# Reshaping a nanobody against a DinB family protein

The surface this nanobody covers is helical and rich in acidic side chains, with small and nonpolar residues lying between the charges. It belongs to a DinB family protein from a Planctomycetota bacterium.

Target sequence: MSETDPEKLAERYIAAVDAFDERMRSVPSELVDYRENSESWSARDIALHVADVDQLLGLRLRQILSDESPNLAAINTSANILRLRKARVDRALALEILASTSAMNAALVEILTPDEIARKGHHPHGHDVTAGDIAVFLAMHIEAHVKQIARVLKAAQAR

Starting nanobody: QVQLQESGGGLVQPGGSLRLSCAASGFTDGLAAMGWFRQAPGKEREFVAASNWRFGTTNYADSVKGRFTISTDNAKNTVYLQMNSLNSGDTAVYYCAARRNPYVRVERPRYYRYWGQGTQVTVSS

Modelled complex:
């Protein structure tokens, strides 16, 4: 019943993934690369970023569950988006990666015990996070980007 | 948004047969699986059957194996449930469900994003 119920966390996360998939597929192919300016992301950029971060958060979850107080993995997500854009990775691949990684991450989340939920890792920014925090972040990150796709598409259609 | 519409429910005698259908409409691009769940009064919603056309697989709850068959027509947006050898334990509201992720567990109702309104099946002598 709380946000820390592992089965409810997994449900929220998978619902967010499905919403993201639906919204991303709805972006017309002629608009998928639209950017408001050189500092903005396109819908394609958002898909690539979400797939990347899902993998990163999934790795951090596994680190916390398998190691004692691990130093959690880090990547420069902004720099990585530039590389993925240059590589011309299609949104379809990003959606496929997200569907598969999220299913495995959700399977781990739904069986978290109270002790596991409280297990800690050391975040790159110098504070501790728990496996429970990662489980919430898996969903919240995607939820935010669903809203971002809607804004980008609206801007693209208004031009 | 995806809308699901069930049909084919009704009253049937023990040992009889019934065929349910469920049509998906709206933005159906990317749907990967559809299935059936049921809920008897005072009980939790339970898995009945699912078709994952992404991988060409079907799954059945043990309580219905050999009696129920899930199928699709050539259009991937309609699923059918043929229910044979019905007994009183099959009385329930039957719900169609759909999702986009082909990899998550098929029997977990919480992993289905889209749901129909339900159709009543009553097995009574």
């Amino acid at each position: 019943m709380s946000e820390t119920d592992p089965e409810k966390l997994a449900e929220r996360y998978i619902a967010a993934v499905d919403a993201f998939d639906e919204r991303m597929r709805s972006v017309p192919s002629e608009l998928v690369d639209y950017r408001e300016n050189s500092e903005s992301w396109s819908a394609r950029d958002i898909a690539l970023h979400v797939a990347d971060v899902d993998q990163l958060l999934g790795l951090r979850l596994r680190q916390i569950l398998s190691d004692e107080s691990p130093n959690l993995a880090a990547i420069n997500t902004s720099a990585n988006i530039l590389r993925l854009r240059k590589a011309r990775v299609d949104r379809a691949l990003a959606l496929e990666i997200l569907a598969s990684t999220s299913a495995m991450n959700a399977a781990l989340v739904e069986i978290l015990t109270p002790d596991e939920i409280a297990r800690k890792g050391h975040h790159p920014h110098g504070h501790d996070v728990t496996a429970g925090d990662i489980a919430v972040f898996l969903a919240m990150h995607i939820e935010a980007h669903v809203k971002q796709i809607a804004r980008v598409l609206k801007a693209a259609q208004a031009r | 948004q995806v809308q699901l519409q069930e049909s084919g429910g009704g009253l049937v005698q023990p040992g009889g047969s019934l065929r349910l259908s469920c049509a998906a409409s709206g933005f159906t691009d990317g749907l990967a699986a559809m299935g059936w769940f049921r809920q008897a009064p005072g009980k939790e919603r339970e898995f009945v059957a699912a078709s994952n056309w992404r991988f060409g697989t079907t799954n059945y709850a043990d309580s219905v194996k050999g009696r129920f068959t899930i199928s699709t027509d050539n259009a991937k947006n309609t699923v059918y449930l043929q229910m044979n050898s019905l007994n009183s334990g099959d009385t329930a509201v039957y719900y169609c469900a759909a999702r986009r992720n082909p990899y998550v567990r098929v029997e977990r109702p919480r992993y289905y994003r889209y749901w129909g309104q339900g159709t009543q099946v009553t097995v009574s002598s």

Every structure and binding effect here is a computed estimate, and none has been measured. Numbering runs sequentially along each chain and follows no antibody scheme.

At the start, the binder's CDR3 loop makes most of the contacts, with help from CDR1, CDR2 and the first framework residue. Each round changes the binder and compares the result with the incumbent, the best design so far.

## Round 1: Phe27Leu

Problem: Phe27 in CDR1 rests against the target's Glu22, Arg25 and Ser26. In deciding which designs to keep, should we expect Phe27Leu to bind worse than the incumbent?

Solution: No, it is predicted to bind about the same, and Phe27 stays. Leucine still meets target Glu22 and Ser26 but loses Arg25, which forms a salt bridge with binder Asp29 instead. Binder Tyr114 also settles against target Glu22. These gains may offset the smaller side chain.

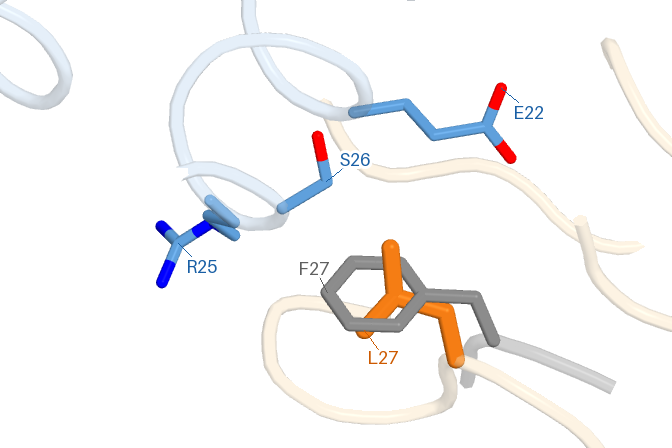
Phe27Leu beside target Glu22, Arg25 and Ser26, with the old side chain gray, the new one orange and target residues blue. In every panel, a dashed line is a polar contact in that particular model; the discussion ignores those that don't recur across predictions.

## Round 2: Arg113Phe

Problem: Arg113 in CDR3 lies against target Asp18 and Ala19 and forms a salt bridge with Glu22. If Arg113Phe were the only difference from the incumbent, would predicted binding remain the same?

Solution: No, it would increase, and this design becomes the incumbent. The ring lies against target Ile14, Ala15 and Asp18. Target Asp18 also gains a salt bridge with binder Arg100, plus a hydrogen bond and close contact with Tyr114. Covering nonpolar surface, together with these new bonds, probably outweighs the lost salt bridge.

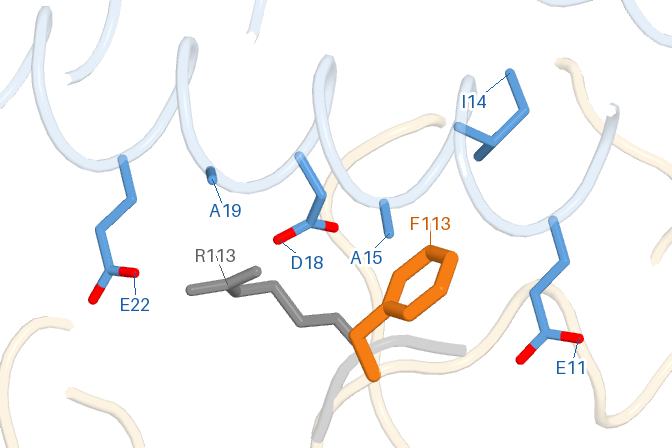
Arg113Phe with target Glu11, Ile14, Ala15, Asp18, Ala19 and Glu22.

## Round 3: Gly30Ala and Phe113Tyr

Problem: Gly30 in CDR1 only brushes target Asp21 and Arg25, while Phe113 covers target Ile14, Ala15 and Asp18. Do Gly30Ala and Phe113Tyr together sacrifice predicted binding strength?

Solution: Yes, a great deal of it, and neither is kept. The modelled placement is too uncertain to reveal new contacts. Alanine might restrict a loop that needs glycine's flexibility, or tyrosine's hydroxyl might fit poorly, but the two effects cannot be separated.

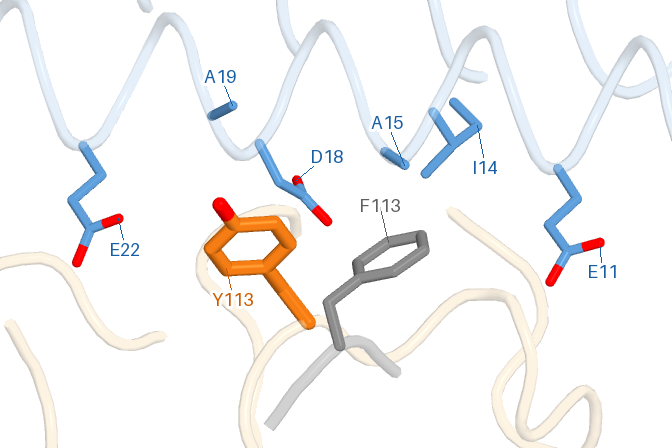
Phe113Tyr with target Glu11, Ile14, Ala15, Asp18, Ala19 and Glu22.

## Round 4: Arg100Gln

Problem: Arg100 in CDR3 forms salt bridges with target Asp18, Asp21 and Glu22 and a backbone hydrogen bond to Asp18, although it lies near the target's positive Arg25. Should we expect Arg100Gln to bind worse than the incumbent?

Solution: Yes, it is predicted to be far worse, so Arg100 stays. Glutamine touches target Asp18 and hydrogen-bonds to its backbone, but the salt bridges vanish, and binder Phe27 loses its contacts too. A positive charge in this acidic cluster seems worth much more than relief from the nearby like charge.

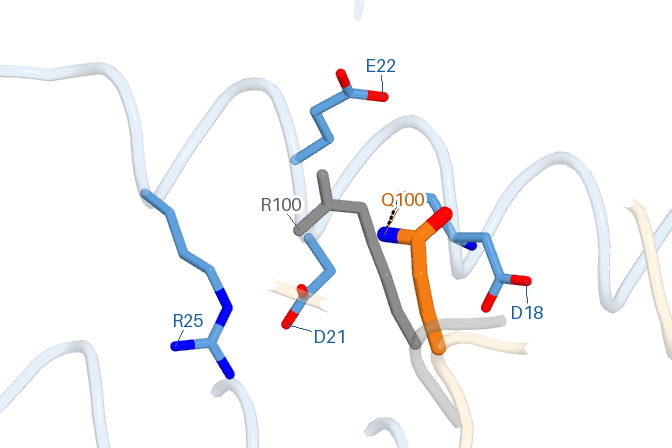
Arg100Gln with target Asp18, Asp21, Glu22 and Arg25.

## Round 5: Ala33Val and Pro109Ala

Problem: Neither Ala33 in CDR1 nor Pro109 in CDR3 has a lasting contact with the target. If Ala33Val and Pro109Ala were the only differences from the incumbent, would predicted binding remain the same?

Solution: No, it would increase, and both changes enter the new incumbent. Neither new residue engages the target, and binder Arg100 even loses its salt bridge to target Asp21, so the contacts do not explain the gain. An effect on loop shape is possible, but neither change can be credited alone.

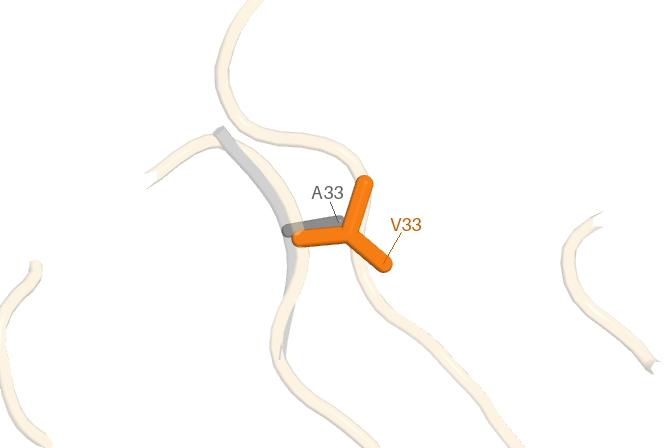
Ala33Val, with no target residue close enough to draw.

## Round 6: Gly30Ser and Tyr103Phe

Problem: Gly30 grazes target Arg25. Tyr103 in CDR3 lies against target Glu96, Ala99 and Ser100 and hydrogen-bonds to Glu96. Do Gly30Ser and Tyr103Phe sacrifice predicted binding strength?

Solution: Yes, the predicted loss is large, and both are dropped. Serine gains a hydrogen bond to target Asp21 and leans on Arg25. Phenylalanine meets target Ala99, Ser100 and Ala103 but, lacking a hydroxyl, gives up Glu96. That lost bond is a plausible cause, although replacing the glycine could also be responsible.

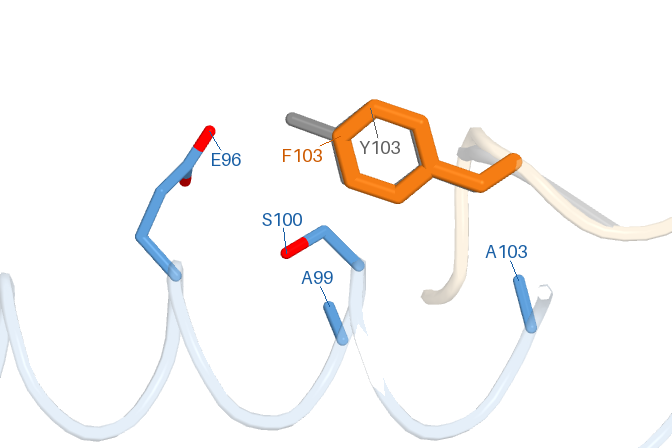
Tyr103Phe with target Glu96, Ala99, Ser100 and Ala103.

## Round 7: Phe113Trp

Problem: Phe113 sits against target Ile14, Ala15 and Asp18. Would we expect the Phe113Trp variant to bind worse than the incumbent?

Solution: Yes, far worse in the prediction, so Phe113 remains. Tryptophan keeps target Ala15 and Asp18 but loses Ile14. Binder Arg100 loses its salt bridge to target Asp18, while Tyr103 gains contact with target Ala103. The larger ring probably cannot sit where phenylalanine does and disturbs its neighbors.

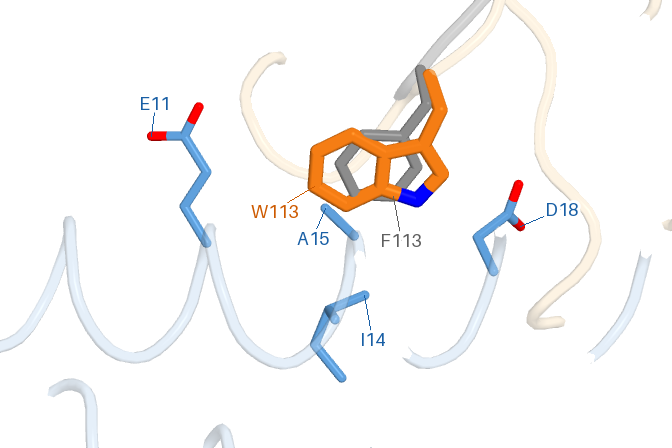
Phe113Trp with target Glu11, Ile14, Ala15 and Asp18.

## Round 8: Asp29Glu

Problem: Asp29 in CDR1 makes only glancing contact with target Arg25. If Asp29Glu were the only difference from the incumbent, would predicted binding remain the same?

Solution: Yes, about the same, and Asp29 stays. Glutamate keeps the negative charge and likewise just skims target Arg25, so its extra length appears to add nothing.

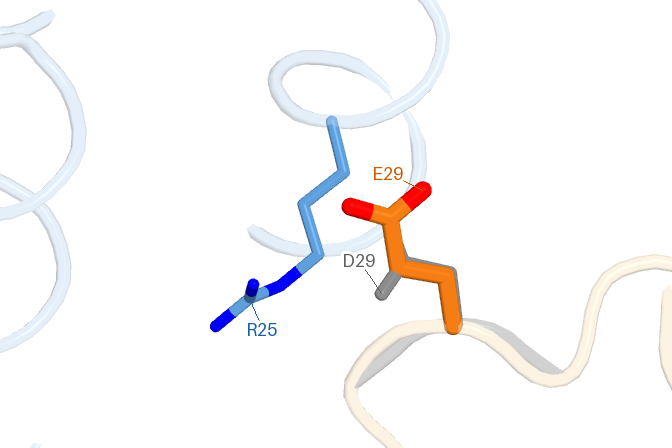
Asp29Glu beside target Arg25.

## Round 9: Leu31Ile

Problem: Leu31 in CDR1 makes no consistent contact with the target. Does Leu31Ile sacrifice predicted binding strength?

Solution: No, predicted strength is roughly preserved, and the incumbent stands. Isoleucine does not engage the target either. Exchanging similar nonpolar side chains here probably leaves the binding surface much as it was.

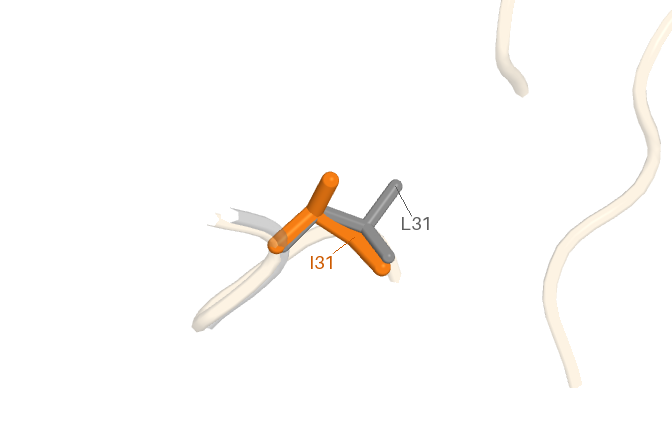
Leu31Ile, with no target residue near enough to show.

## Round 10: Arg105Pro

Problem: Arg105 in CDR3 began with a salt bridge to target Glu110, but in the incumbent it only brushes that residue. Should we expect Arg105Pro to bind worse?

Solution: No, it is predicted to bind better and becomes the incumbent. Proline has no lasting target contact, so no new interaction explains the gain. Its ring restricts the backbone and may help hold CDR3 in its binding shape, at the small price of a marginal contact.

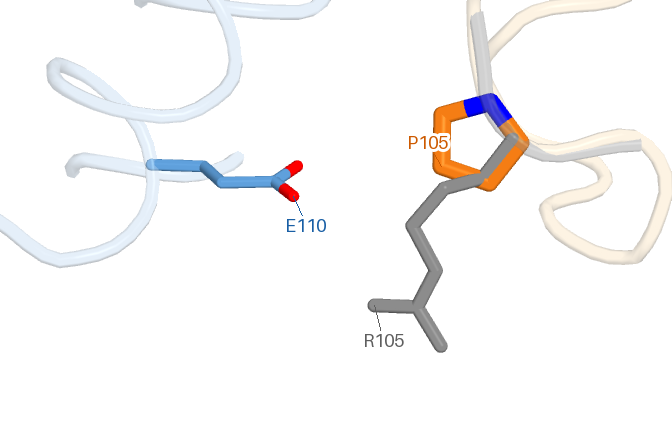
Arg105Pro beside target Glu110.

## Round 11: Asn101Arg

Problem: Asn101 in CDR3 nestles against target Ala99, hydrogen-bonding to its backbone and to Ser102. If Asn101Arg were the only difference from the incumbent, would predicted binding remain the same?

Solution: No, it would fall sharply, and Asn101 is retained. No reliable binding arrangement emerges, so the new contacts are unknown. Arginine may simply be too long for this spot, however acidic the wider surface is.

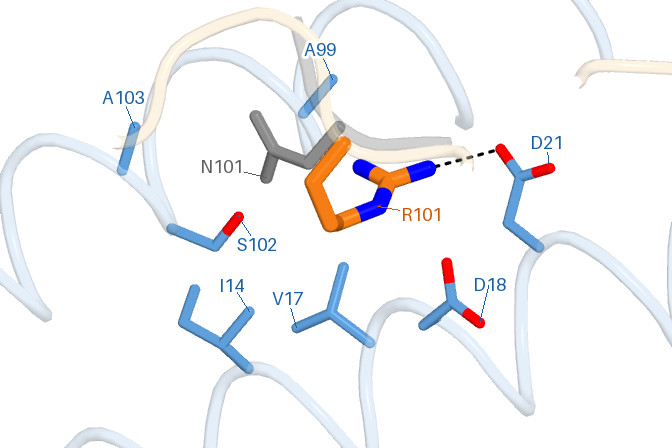
Asn101Arg with target Ile14, Val17, Asp18, Asp21, Ala99, Ser102 and Ala103.

## Round 12: Asp29Glu

Problem: In the incumbent that now carries Pro105, Asp29 still only grazes target Arg25. Does Asp29Glu sacrifice predicted binding strength in this setting?

Solution: No, predicted strength is about preserved, and the incumbent is unchanged. Glutamate again makes only light contact with target Arg25. Binder Asn101 loses its close fit against target Ala99 and its hydrogen bond to Ser102, which suggests those contacts are dispensable.

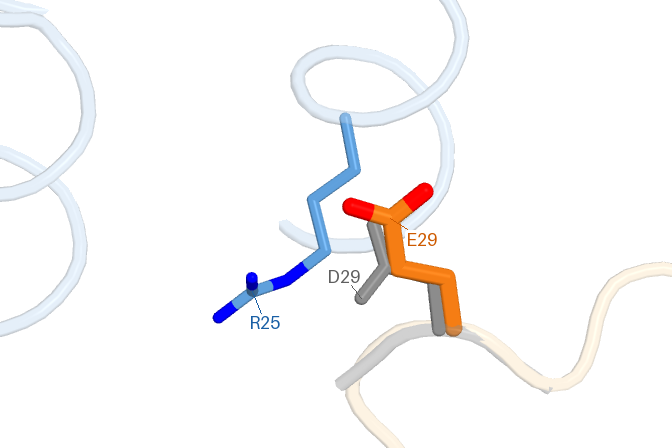
Asp29Glu next to target Arg25.

## Round 13: Asn101Thr

Problem: Asn101 hydrogen-bonds to target Ser102 and to the backbone of Ala99, which it also rests against. Should we expect Asn101Thr to bind worse than the incumbent?

Solution: No, it is predicted to bind about the same, and Asn101 stays. Threonine gives up those bonds and instead touches target Ile14, Val17 and Asp18, while binder Arg100 no longer sits close to target Arg25. Taken with the arginine result, this suggests that compact size matters more here than particular hydrogen bonds.

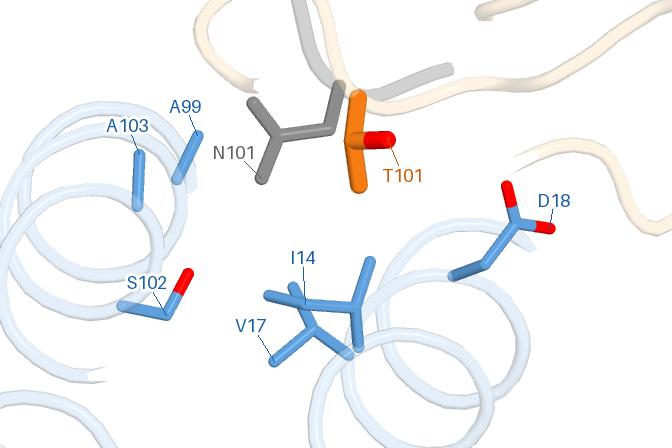
Asn101Thr with target Ile14, Val17, Asp18, Ala99, Ser102 and Ala103.

## Round 14: Asp29Leu

Problem: Asp29 lies just within reach of target Arg25. If Asp29Leu were the only difference from the incumbent, would predicted binding remain the same?

Solution: No, it would decrease, so Asp29 is kept. Leucine finds no stable contact. Binder Gln1 loses its backbone hydrogen bond to target Glu22, and Phe27 leaves target Glu22 and Arg25, although binder Asn101 gains a backbone hydrogen bond to target Asp18. Since glutamate is tolerated, an acidic or at least polar residue here may help keep CDR1 in place.

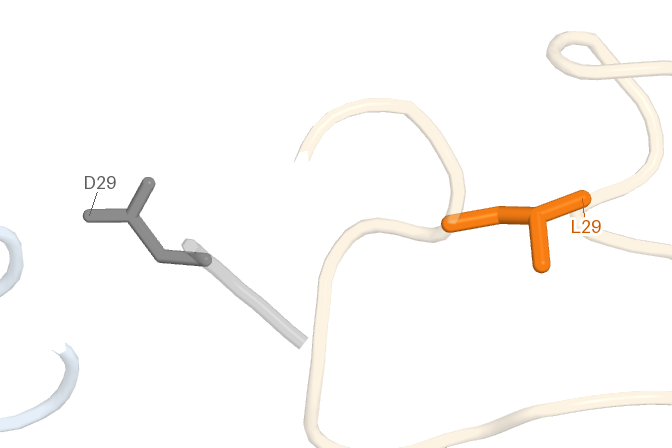
Asp29Leu, with the old binder laid onto the new pose and no target residue close enough to draw.

## Round 15: Arg99Lys and Tyr103His

Problem: Arg99 in CDR3 lightly touches target Asp18. Tyr103 lies along target Glu96, Ala99, Ser100 and Ala103 and hydrogen-bonds to Glu96. Do Arg99Lys and Tyr103His sacrifice predicted binding strength?

Solution: Yes, predicted strength falls, and neither is kept. Lysine skims target Asp18 as arginine did. Histidine keeps target Ala99, Ser100 and Ala103 and hydrogen-bonds to Ser100, but loses Glu96. As in round 6, losing that contact accompanies a worse prediction, though a second change again prevents firm attribution.

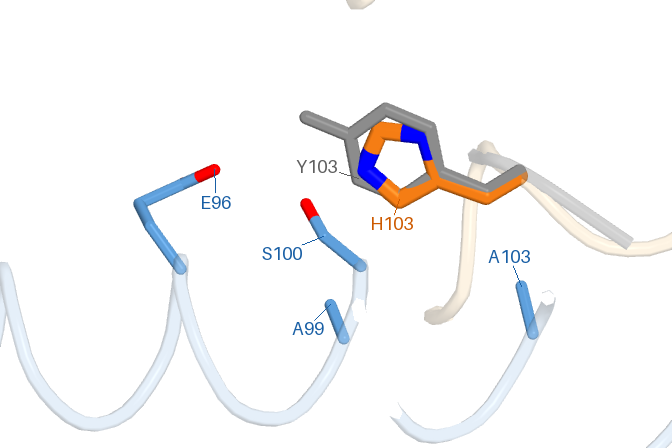
Tyr103His with target Glu96, Ala99, Ser100 and Ala103.

## The final design

The overall best is the round 10 design, carrying Ala33Val, Arg105Pro, Pro109Ala and Arg113Phe. It is predicted to bind far better than the starting nanobody, and its interface is modelled with confidence.

Final sequence: QVQLQESGGGLVQPGGSLRLSCAASGFTDGLAVMGWFRQAPGKEREFVAASNWRFGTTNYADSVKGRFTISTDNAKNTVYLQMNSLNSGDTAVYYCAARRNPYVPVERARYYFYWGQGTQVTVSS

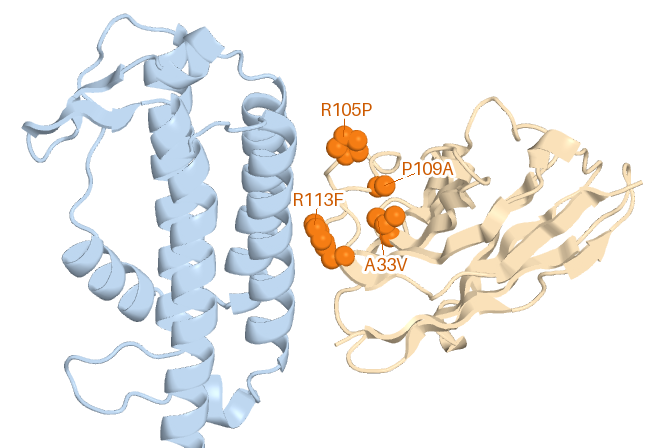
The whole final complex, with the target pale blue, the binder pale orange and side chains that differ from the start as orange spheres.

## What this target wants from a binder

The predictions favor a CDR3 that combines well-placed positive charge with closely fitting rings. The clearest preferences are arginine at binder position 100, facing target Asp18 and Glu22, and phenylalanine at 113, over target Ile14 and Ala15. Position 101 suits a compact residue such as asparagine or threonine. Tyrosine at 103, reaching target Glu96, looks worth keeping, though it is never changed alone.

Other modelled contacts go untested. Binder Arg54, Arg108 and Arg110 pair with target Glu96, Glu110 and Glu7, respectively. Binder Val104 and Tyr111 cover target Ile14, and Tyr114 hydrogen-bonds to target Asp18 and Glu22.

Around this core, the predictions favor proline at binder position 105, Val33 and Ala109 as a pair, an acidic residue at 29, and phenylalanine or leucine at 27. They disfavor removing the charge at 100, placing arginine at 101 or tryptophan at 113, and putting leucine at 29. Replacing binder Gly30 also calls for caution, since both paired changes that include it are predicted to bind far worse.